# A minibinder against a Staphylococcus toxin-domain protein

A tyrosine stood out from one helix of the target, offering an aromatic ring amid largely polar and charged side chains. The target was a polymorphic toxin type 50 domain-containing protein from Staphylococcus, and the binder was a helical miniprotein of 82 residues.

Target sequence: LLKCYSLNGKIFKVKEMIESGKIKIEINPEKQNRYFLGHKLYLKNKIYALQNDERFPSYTILSIEELNDLLKKCSMTGKILVDKFGFNRKEIINFEKTIGKAYACGKYINAAYGKIHYSKTGSHIVPFVSKEK

Starting binder: NDELEELVDDFLDDFGHGYAFAEAVKQLSPADRRELGALARRKLRRLRRRGSRRARRLFRRLIKVVRFSFSPRMAARILRNV

Computed backbone of the complex, before any changes:
């Protein structure tokens, strides 16, 4: 029960959230556009980061259609993130191929991980570099 | 309010998201803006209590976006004694 509750309880809540419409397994282009190199929101977030000594935003090298394909194929197969209230609407997935670039240590590096942000108006994928070590 | 919690959590997870956060704050009703401020303040207190290197970095980051996004008076209220 404890083993099943820990893992199955988290997965069960996500399924309920999808079925009730609290999260939507589909890319929200308006949110995802923040992560396209030429998009004005990416550029403005990069300027914000420069002005505030924050790291630059990640960007994807995949299209919305390609990201949708990855999302539909891979959602709920990675690391479901939780807090004290359960599923926190984030998931880390290793796509095992470069999906974009993430800024670390003064430069952009290839990112094969993505952090999925789920919401009821759609989701977006943020290229992410894991710091396992 | 789920939308407001998502906004704070997305900012904390996505480096450089601060301009999008500020634009969202401008579009909120006064009531929702106050609620977002309360959520941000609560998150700041939790981050301060954790004390880890990551928590301190997130704490500073959230302070910066609050100052960037809210009016000076509102930002002062949110940040008082955090």
């Amino acid at each position: 029960l404890l083993k099943c509750y820990s893992l199955n309880g988290k997965i069960f809540k996500v399924k309920e959230m999808i079925e009730s419409g609290k999260i939507k397994i589909e890319i929200n282009p308006e949110k995802q556009n923040r992560y396209f190199l030429g998009h004005k929101l990416y550029l403005k977030n990069k300027i914000y980061a420069l002005q505030n000594d924050e790291r630059f935003p990640s960007y994807t090298i995949l299209s919305i259609e390609e990201l949708n394909d990855l999302l539909k194929k891979c959602s709920m197969t990675g690391k479901i993130l939780v807090d004290k209230f359960g599923f926190n609407r984030k998931e880390i997935i290793n796509f095992e191929k470069t999906i974009g670039k993430a800024y670390a240590c003064g430069k952009y590096i290839n990112a094969a991980y993505g952090k999925i942000h789920y919401s009821k108006t759609g989701s977006h994928i943020v290229p992410f570099v894991s710091k396992e070590k | 309010n789920d939308e407001l919690e998502e906004l704070v959590d997305d900012f904390l997870d996505d480096f450089g998201h601060g301009y999008a956060f500020a634009e969202a704050v401008k579009q909120l009703s006064p009531a929702d803006r106050r609620e977002l401020g309360a959520l941000a303040r609560r998150k700041l207190r939790r981050l301060r209590r954790r004390g880890s290197r990551r928590a301190r970095r997130l704490f500073r980051r959230l302070i910066k976006v609050v100052r960037f996004s809210f009016s000076p008076r509102m930002a002062a209220r949110i940040l008082r004694n955090v």

That tyrosine, target Tyr48, lay against binder helix 4. Binder helix 2 met target Arg34, Lys44 and Asn45, while helix 1 ran along a basic patch that included target Arg89, Lys90 and Lys115. All structures were modelled, and the effects on binding were predicted from them, not measured. Each mutant was made from, and compared with, the best design so far, called the baseline.

## The helices and the loop before helix 2

The first mutant put glutamine in place of Asp2, which had formed a salt bridge with target Arg89, and isoleucine in place of Gly18, which had grazed target Asn45 and Tyr48. The prediction was a large regression from the baseline. No reliable binding pose emerged. Either the lost charge or the branched side chain could have been responsible.

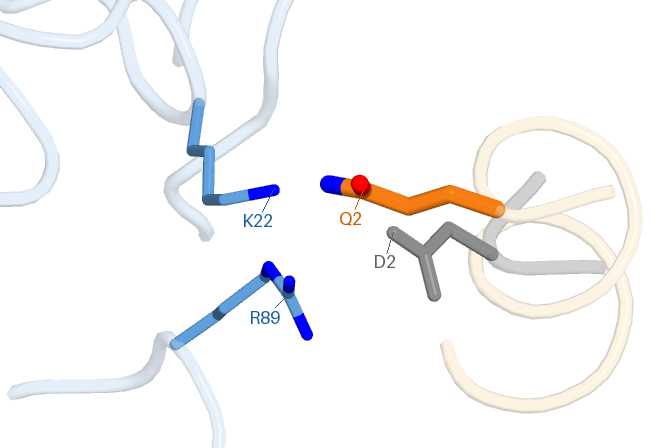
Glutamine in place of Asp2 near target Lys22 and Arg89, with the old side chain gray, the new one orange and target residues blue. Here and below, any dashes link polar atoms that lie close in one sampled model; the text follows the consensus of the predictions, so the two can differ.

Tyrosine in place of Lys64 changed a helix 4 residue that had hydrogen-bonded to the backbone of target Asn52 and paired with target Glu54. With this mutation, the binder was expected to bind less tightly. Its placement was uncertain, but a neutral ring could not have kept lysine's salt bridge, which may explain the decline.

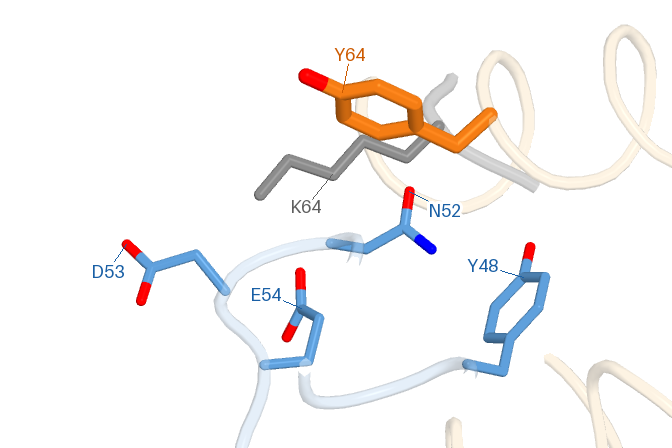
Tyrosine in place of Lys64, with target Tyr48, Asn52, Asp53 and Glu54.

Methionine in place of Gly18 added a side chain where helix 2 had only brushed target Asn45 and Tyr48. Predicted binding was essentially unaffected, and the baseline stayed. Met18 rested against Tyr48 and made a backbone hydrogen bond to Asn45. Helix 4, however, lost some contact with target Asn52 and Glu54, perhaps cancelling the gain.

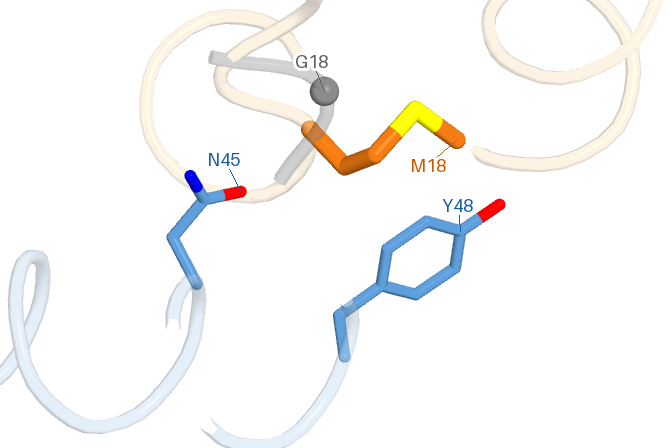
Methionine in place of Gly18, beside target Asn45 and Tyr48.

On helix 1, alanine in place of Asp10 came with glutamate in place of Asp13. Asp10 had hydrogen-bonded to target His117, while Asp13 had touched target Lys90 and His117 and paired with Lys115. As far as predicted binding went, the pair was detrimental. Ala10 hardly reached His117, and Glu13 kept the salt bridge but left Lys90. Either loss might have outweighed a new hydrogen bond from binder Glu3 to target Ser119.

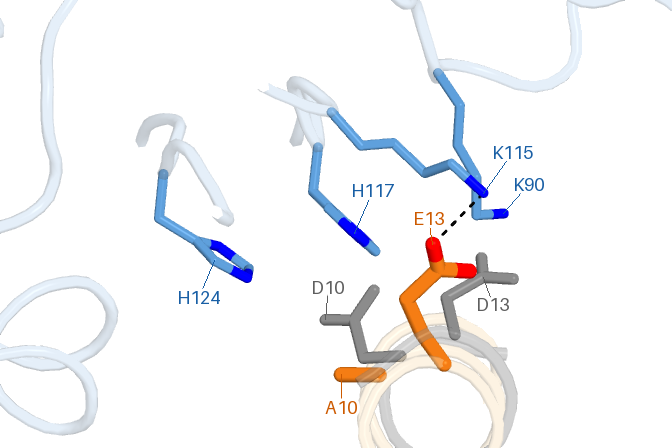
Alanine in place of Asp10 and glutamate in place of Asp13, with target Lys90, Lys115, His117 and His124.

Tyrosine in place of Gly18 brought a ring to the position skirting target Asn45 and Tyr48. In silico, affinity declined relative to the baseline. Tyr18 made the same kinds of contact as methionine had, but binder Asp13 lost its salt bridge to target Lys115. The rigid ring may have shifted the binder in a way that flexible methionine did not.

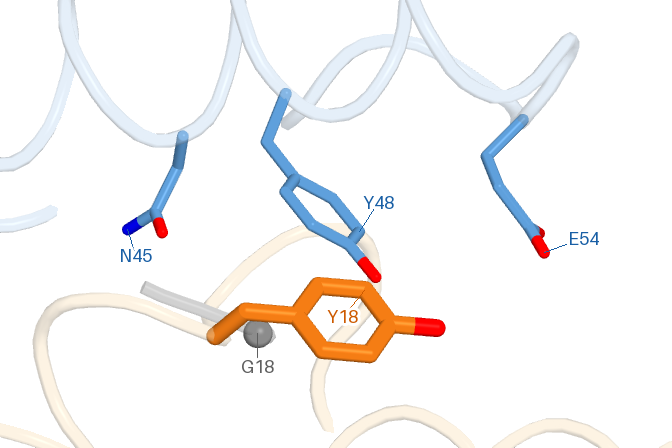
Tyrosine in place of Gly18, with target Asn45, Tyr48 and Glu54.

The next mutant had tryptophan in place of Glu3, which had lightly touched target Lys120 and Thr121, and serine in place of Phe11, which had grazed target Tyr48. The computed result was a step back from the baseline. Neither new residue held a lasting target contact, and binder Tyr19 lost its backbone hydrogen bond to target Asn45. Removing the phenylalanine might have loosened the binder's own packing, though neither mutation was tested alone.

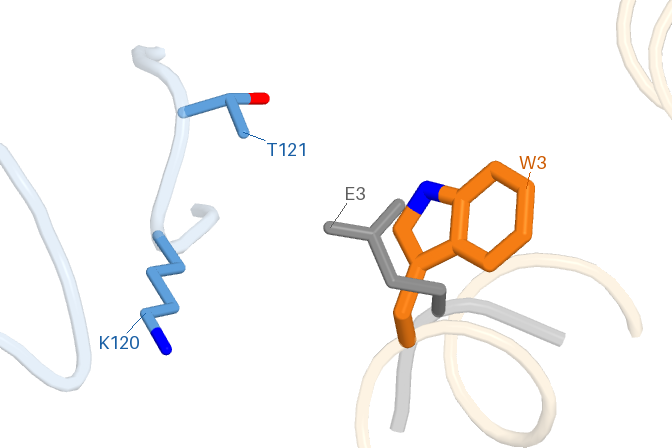
Tryptophan in place of Glu3, near target Lys120 and Thr121.

Tryptophan in place of Asp14 altered a loop residue with no consistent target contact. This mutant was expected to bind less tightly. It could not be placed with confidence, so contacts did not explain the result.

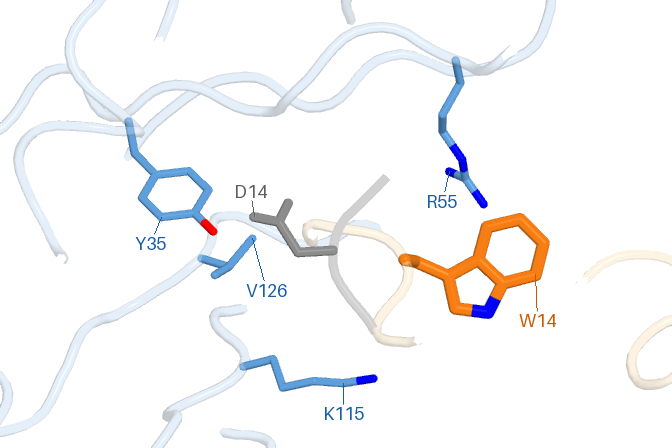
Tryptophan in place of Asp14, overlaid on the baseline's pose, with target Tyr35, Arg55, Lys115 and Val126.

Arginine in place of Gly18 put a positive charge where glycine had skimmed target Asn45 and Tyr48. Predicted binding suffered greatly, and no dependable pose was found. Since methionine had been tolerated, length alone seemed an unlikely cause, and the cost of confining a bulky charged group was more plausible.

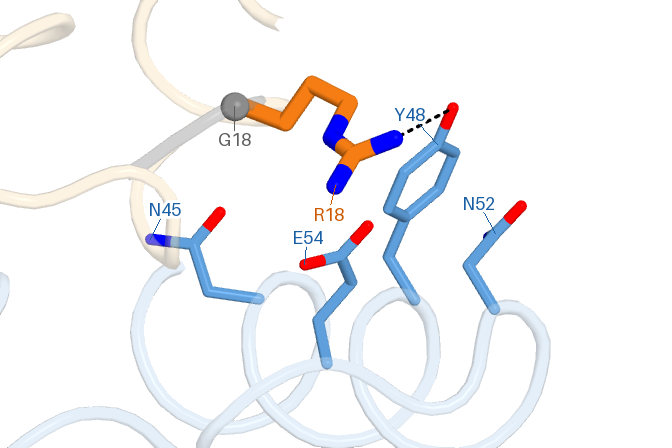
Arginine in place of Gly18, with target Asn45, Tyr48, Asn52 and Glu54.

Phenylalanine in place of His17, a loop residue in faint contact with target Arg34, Tyr35 and Asn45, was combined with tyrosine in place of Lys64, the partner of target Asn52 and Glu54. For modelled binding, the combination was strongly detrimental, and the pose was unresolved. Tyr64 alone had cost less, suggesting that a nonpolar ring at position 17 added to the harm.

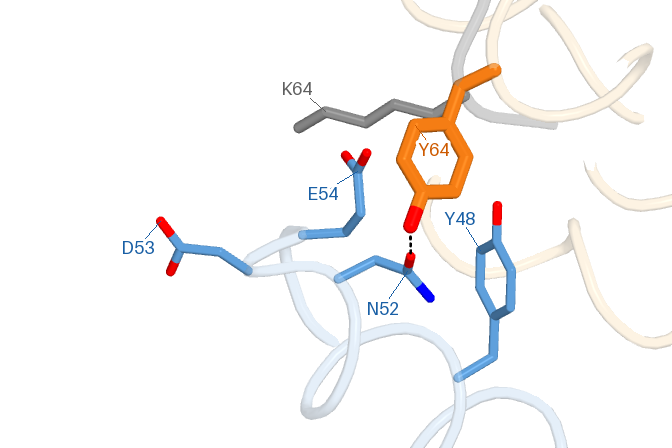
Tyrosine in place of Lys64 in the double mutant, with target Tyr48, Asn52, Asp53 and Glu54.

## Helix 2 and the loop, facing target Arg34 and Asn45

Valine in place of Asp14, which had no regular target partner, accompanied glutamine in place of Tyr19, which had lain against target Lys44 and Asn45 and made a backbone hydrogen bond to the latter. Computed affinity fell far below the baseline's. Without a trustworthy pose the cause stayed open, although both mutants lacking Asp14 had fared poorly, hinting that the loop favored aspartate.

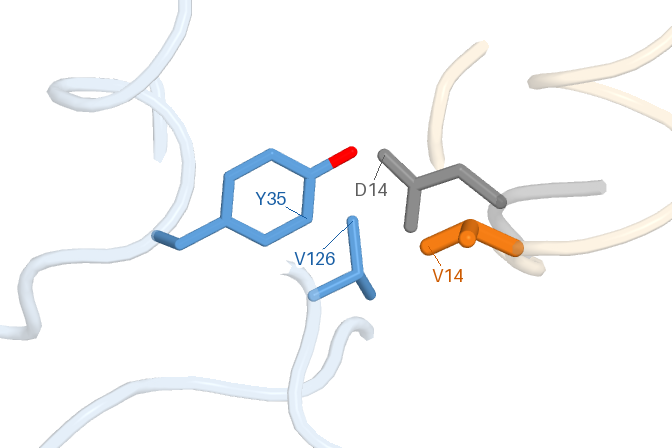
Valine in place of Asp14, with target Tyr35 and Val126.

Glutamate in place of Ala20 lengthened a residue that had touched target Arg34 and made a backbone hydrogen bond to target Asn45. The prediction was an improvement, and this mutant became the baseline. Glu20 kept those contacts and added a salt bridge with Arg34, a further hydrogen bond to Asn45 and packing against target Leu41. Its carboxylate probably helped by reaching polar partners that a methyl group could not satisfy.

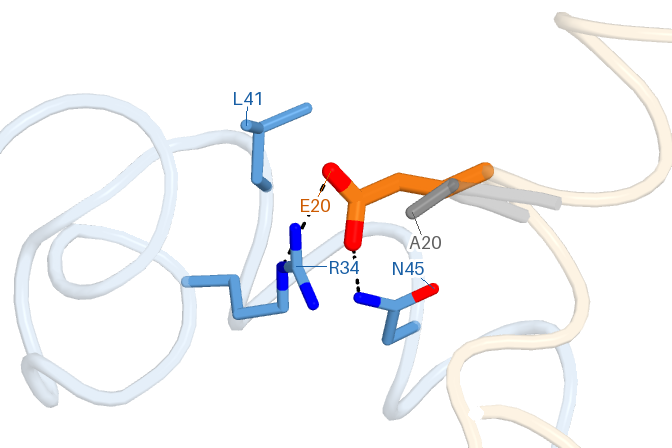
Glutamate in place of Ala20, with target Arg34, Leu41 and Asn45.

Asparagine in place of His17 removed a ring that, in this baseline, leaned on target Arg34 and hydrogen-bonded to it. The binder was expected to bind more tightly, and Asn17 was carried forward with Glu20. Asn17 itself only brushed target Asn45. Elsewhere, binder Asp10 gained a salt bridge with target Lys90, and Asp13 traded its salt bridge with target Lys115 for a backbone hydrogen bond. The benefit may have been indirect, with a smaller loop residue letting helix 1 settle differently.

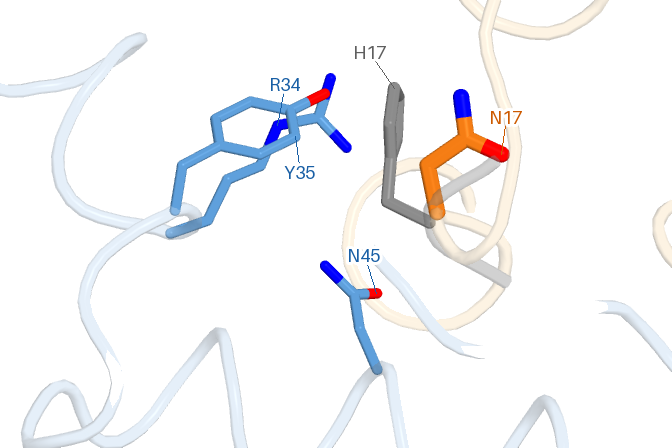
Asparagine in place of His17, with target Arg34, Tyr35 and Asn45.

## Around target Tyr48 and the basic surfaces

Arginine in place of Phe68 replaced a helix 4 ring that had rested on target Tyr48. Binding suffered in the prediction. Arg68 still met Tyr48, hydrogen-bonded to target Asn52 and paired with target Glu54, but binder Asp10 and Asp13 lost contacts with target Lys90 and Lys115. The local gains apparently came at a price along helix 1.

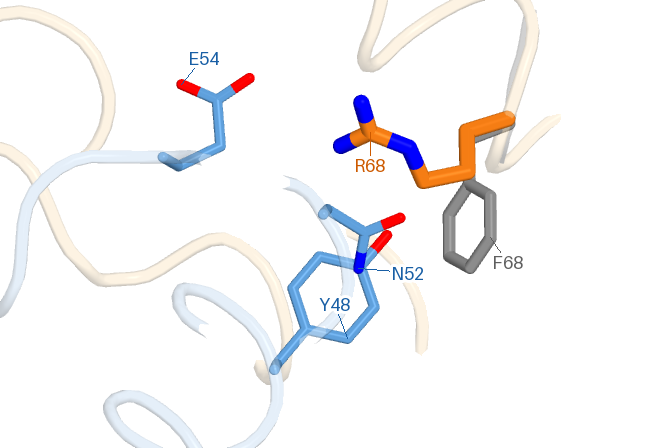
Arginine in place of Phe68, with the old binder overlaid on the new pose beside target Tyr48, Asn52 and Glu54.

Leucine in place of Tyr19 came with arginine in place of Lys64. Tyr19 had covered target Leu41, Lys44 and Asn45, and Lys64 had bonded to the backbone of target Asn52. As for predicted binding, the pair was highly detrimental. Arg64 preserved its bond, whereas Leu19 lay against target Lys44 and Tyr48 without the backbone hydrogen bond to Asn45, and binder Glu20 lost its salt bridge to target Arg34. This suggested a displaced helix 2, though neither mutation could be blamed alone.

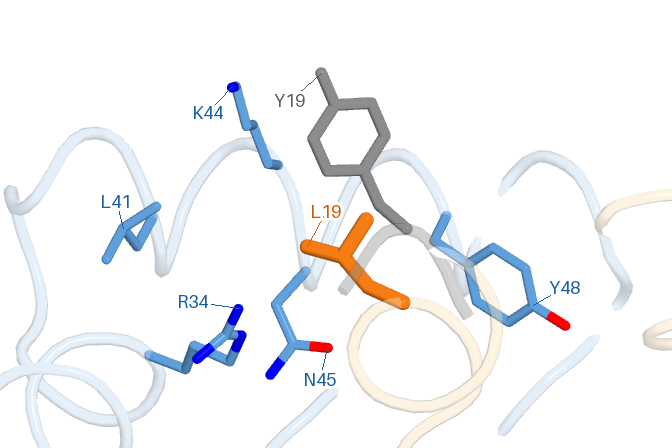
Leucine in place of Tyr19, with target Arg34, Leu41, Lys44, Asn45 and Tyr48.

Glutamine in place of Glu6 neutralized a helix 1 residue that had paired with target Lys31. In silico, affinity was on par with the baseline, and Glu6 was retained. Gln6 made only glancing contact with target Arg89, so the salt bridge had probably contributed little, as is common for charge pairs exposed to water.

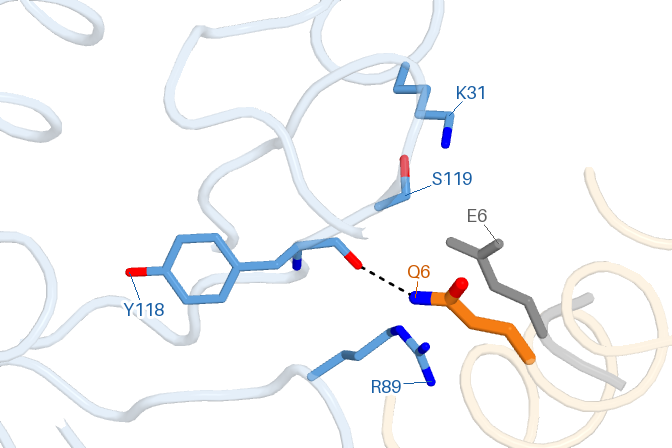
Glutamine in place of Glu6, with target Lys31, Arg89, Tyr118 and Ser119.

Alanine in place of Tyr19 was paired with asparagine in place of Glu20. Both old residues had touched target Leu41 and Asn45, with Tyr19 also against target Lys44 and Glu20 paired with target Arg34. The computed result was an improvement on the baseline, and both mutations were kept. Ala19 still met Lys44 and Asn45, Asn20 touched Arg34 and hydrogen-bonded to Asn45, and both retained their backbone bonds to Asn45. Binder Glu23 gained a salt bridge with Lys44, while binder Glu6 and Gly16 gained hydrogen bonds to target Ser119 and Glu54, respectively. Together, the smaller side chains may have allowed a closer fit.

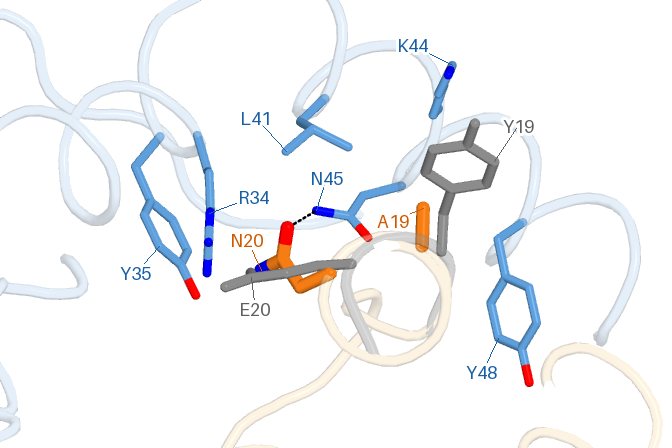
Alanine in place of Tyr19 and asparagine in place of Glu20, with target Arg34, Tyr35, Leu41, Lys44, Asn45 and Tyr48.

## The whole interface

That mutant was the best overall. It differed from the start by Asn17, Ala19 and Asn20, had a confidently modelled interface, and ranked far higher in predicted binding.

Final binder: NDELEELVDDFLDDFGNGANFAEAVKQLSPADRRELGALARRKLRRLRRRGSRRARRLFRRLIKVVRFSFSPRMAARILRNV

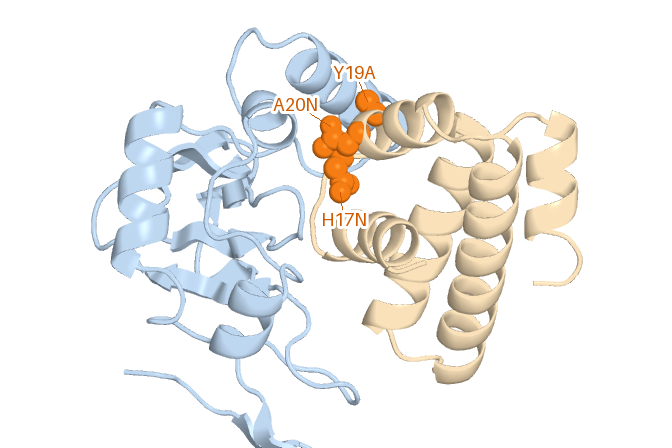
The final complex, with the target pale blue, the binder pale orange and the side chains that differ from the start as orange spheres.

The predictions favored an acidic helix 1 against the target's basic patch, with binder Asp10 and Asp13 meeting target Lys90, Lys115 and His117. Binder Asp2 and Glu6 paired with target Arg89, though the charge at position 6 seemed dispensable. In the loop, they favored a small polar residue at 17 and aspartate at 14, which finally reached target Tyr35 and Val126. On helix 2, the preferred combination was a small residue at 19 and a polar one at 20, both bonded through the backbone to target Asn45, with binder Glu23 facing target Lys44. On helix 4, they favored lysine at 64 beside target Asn52 and nonpolar Val65 and Phe68 against target Tyr48.

The predictions argued against tyrosine or arginine at binder position 18, tryptophan at 14, tyrosine at 64 and arginine at 68. Phenylalanine at 17, isoleucine at 18 and leucine at 19 were suspect, but appeared only in double mutants. Extra contacts at one position did not ensure a predicted gain when contacts elsewhere gave way.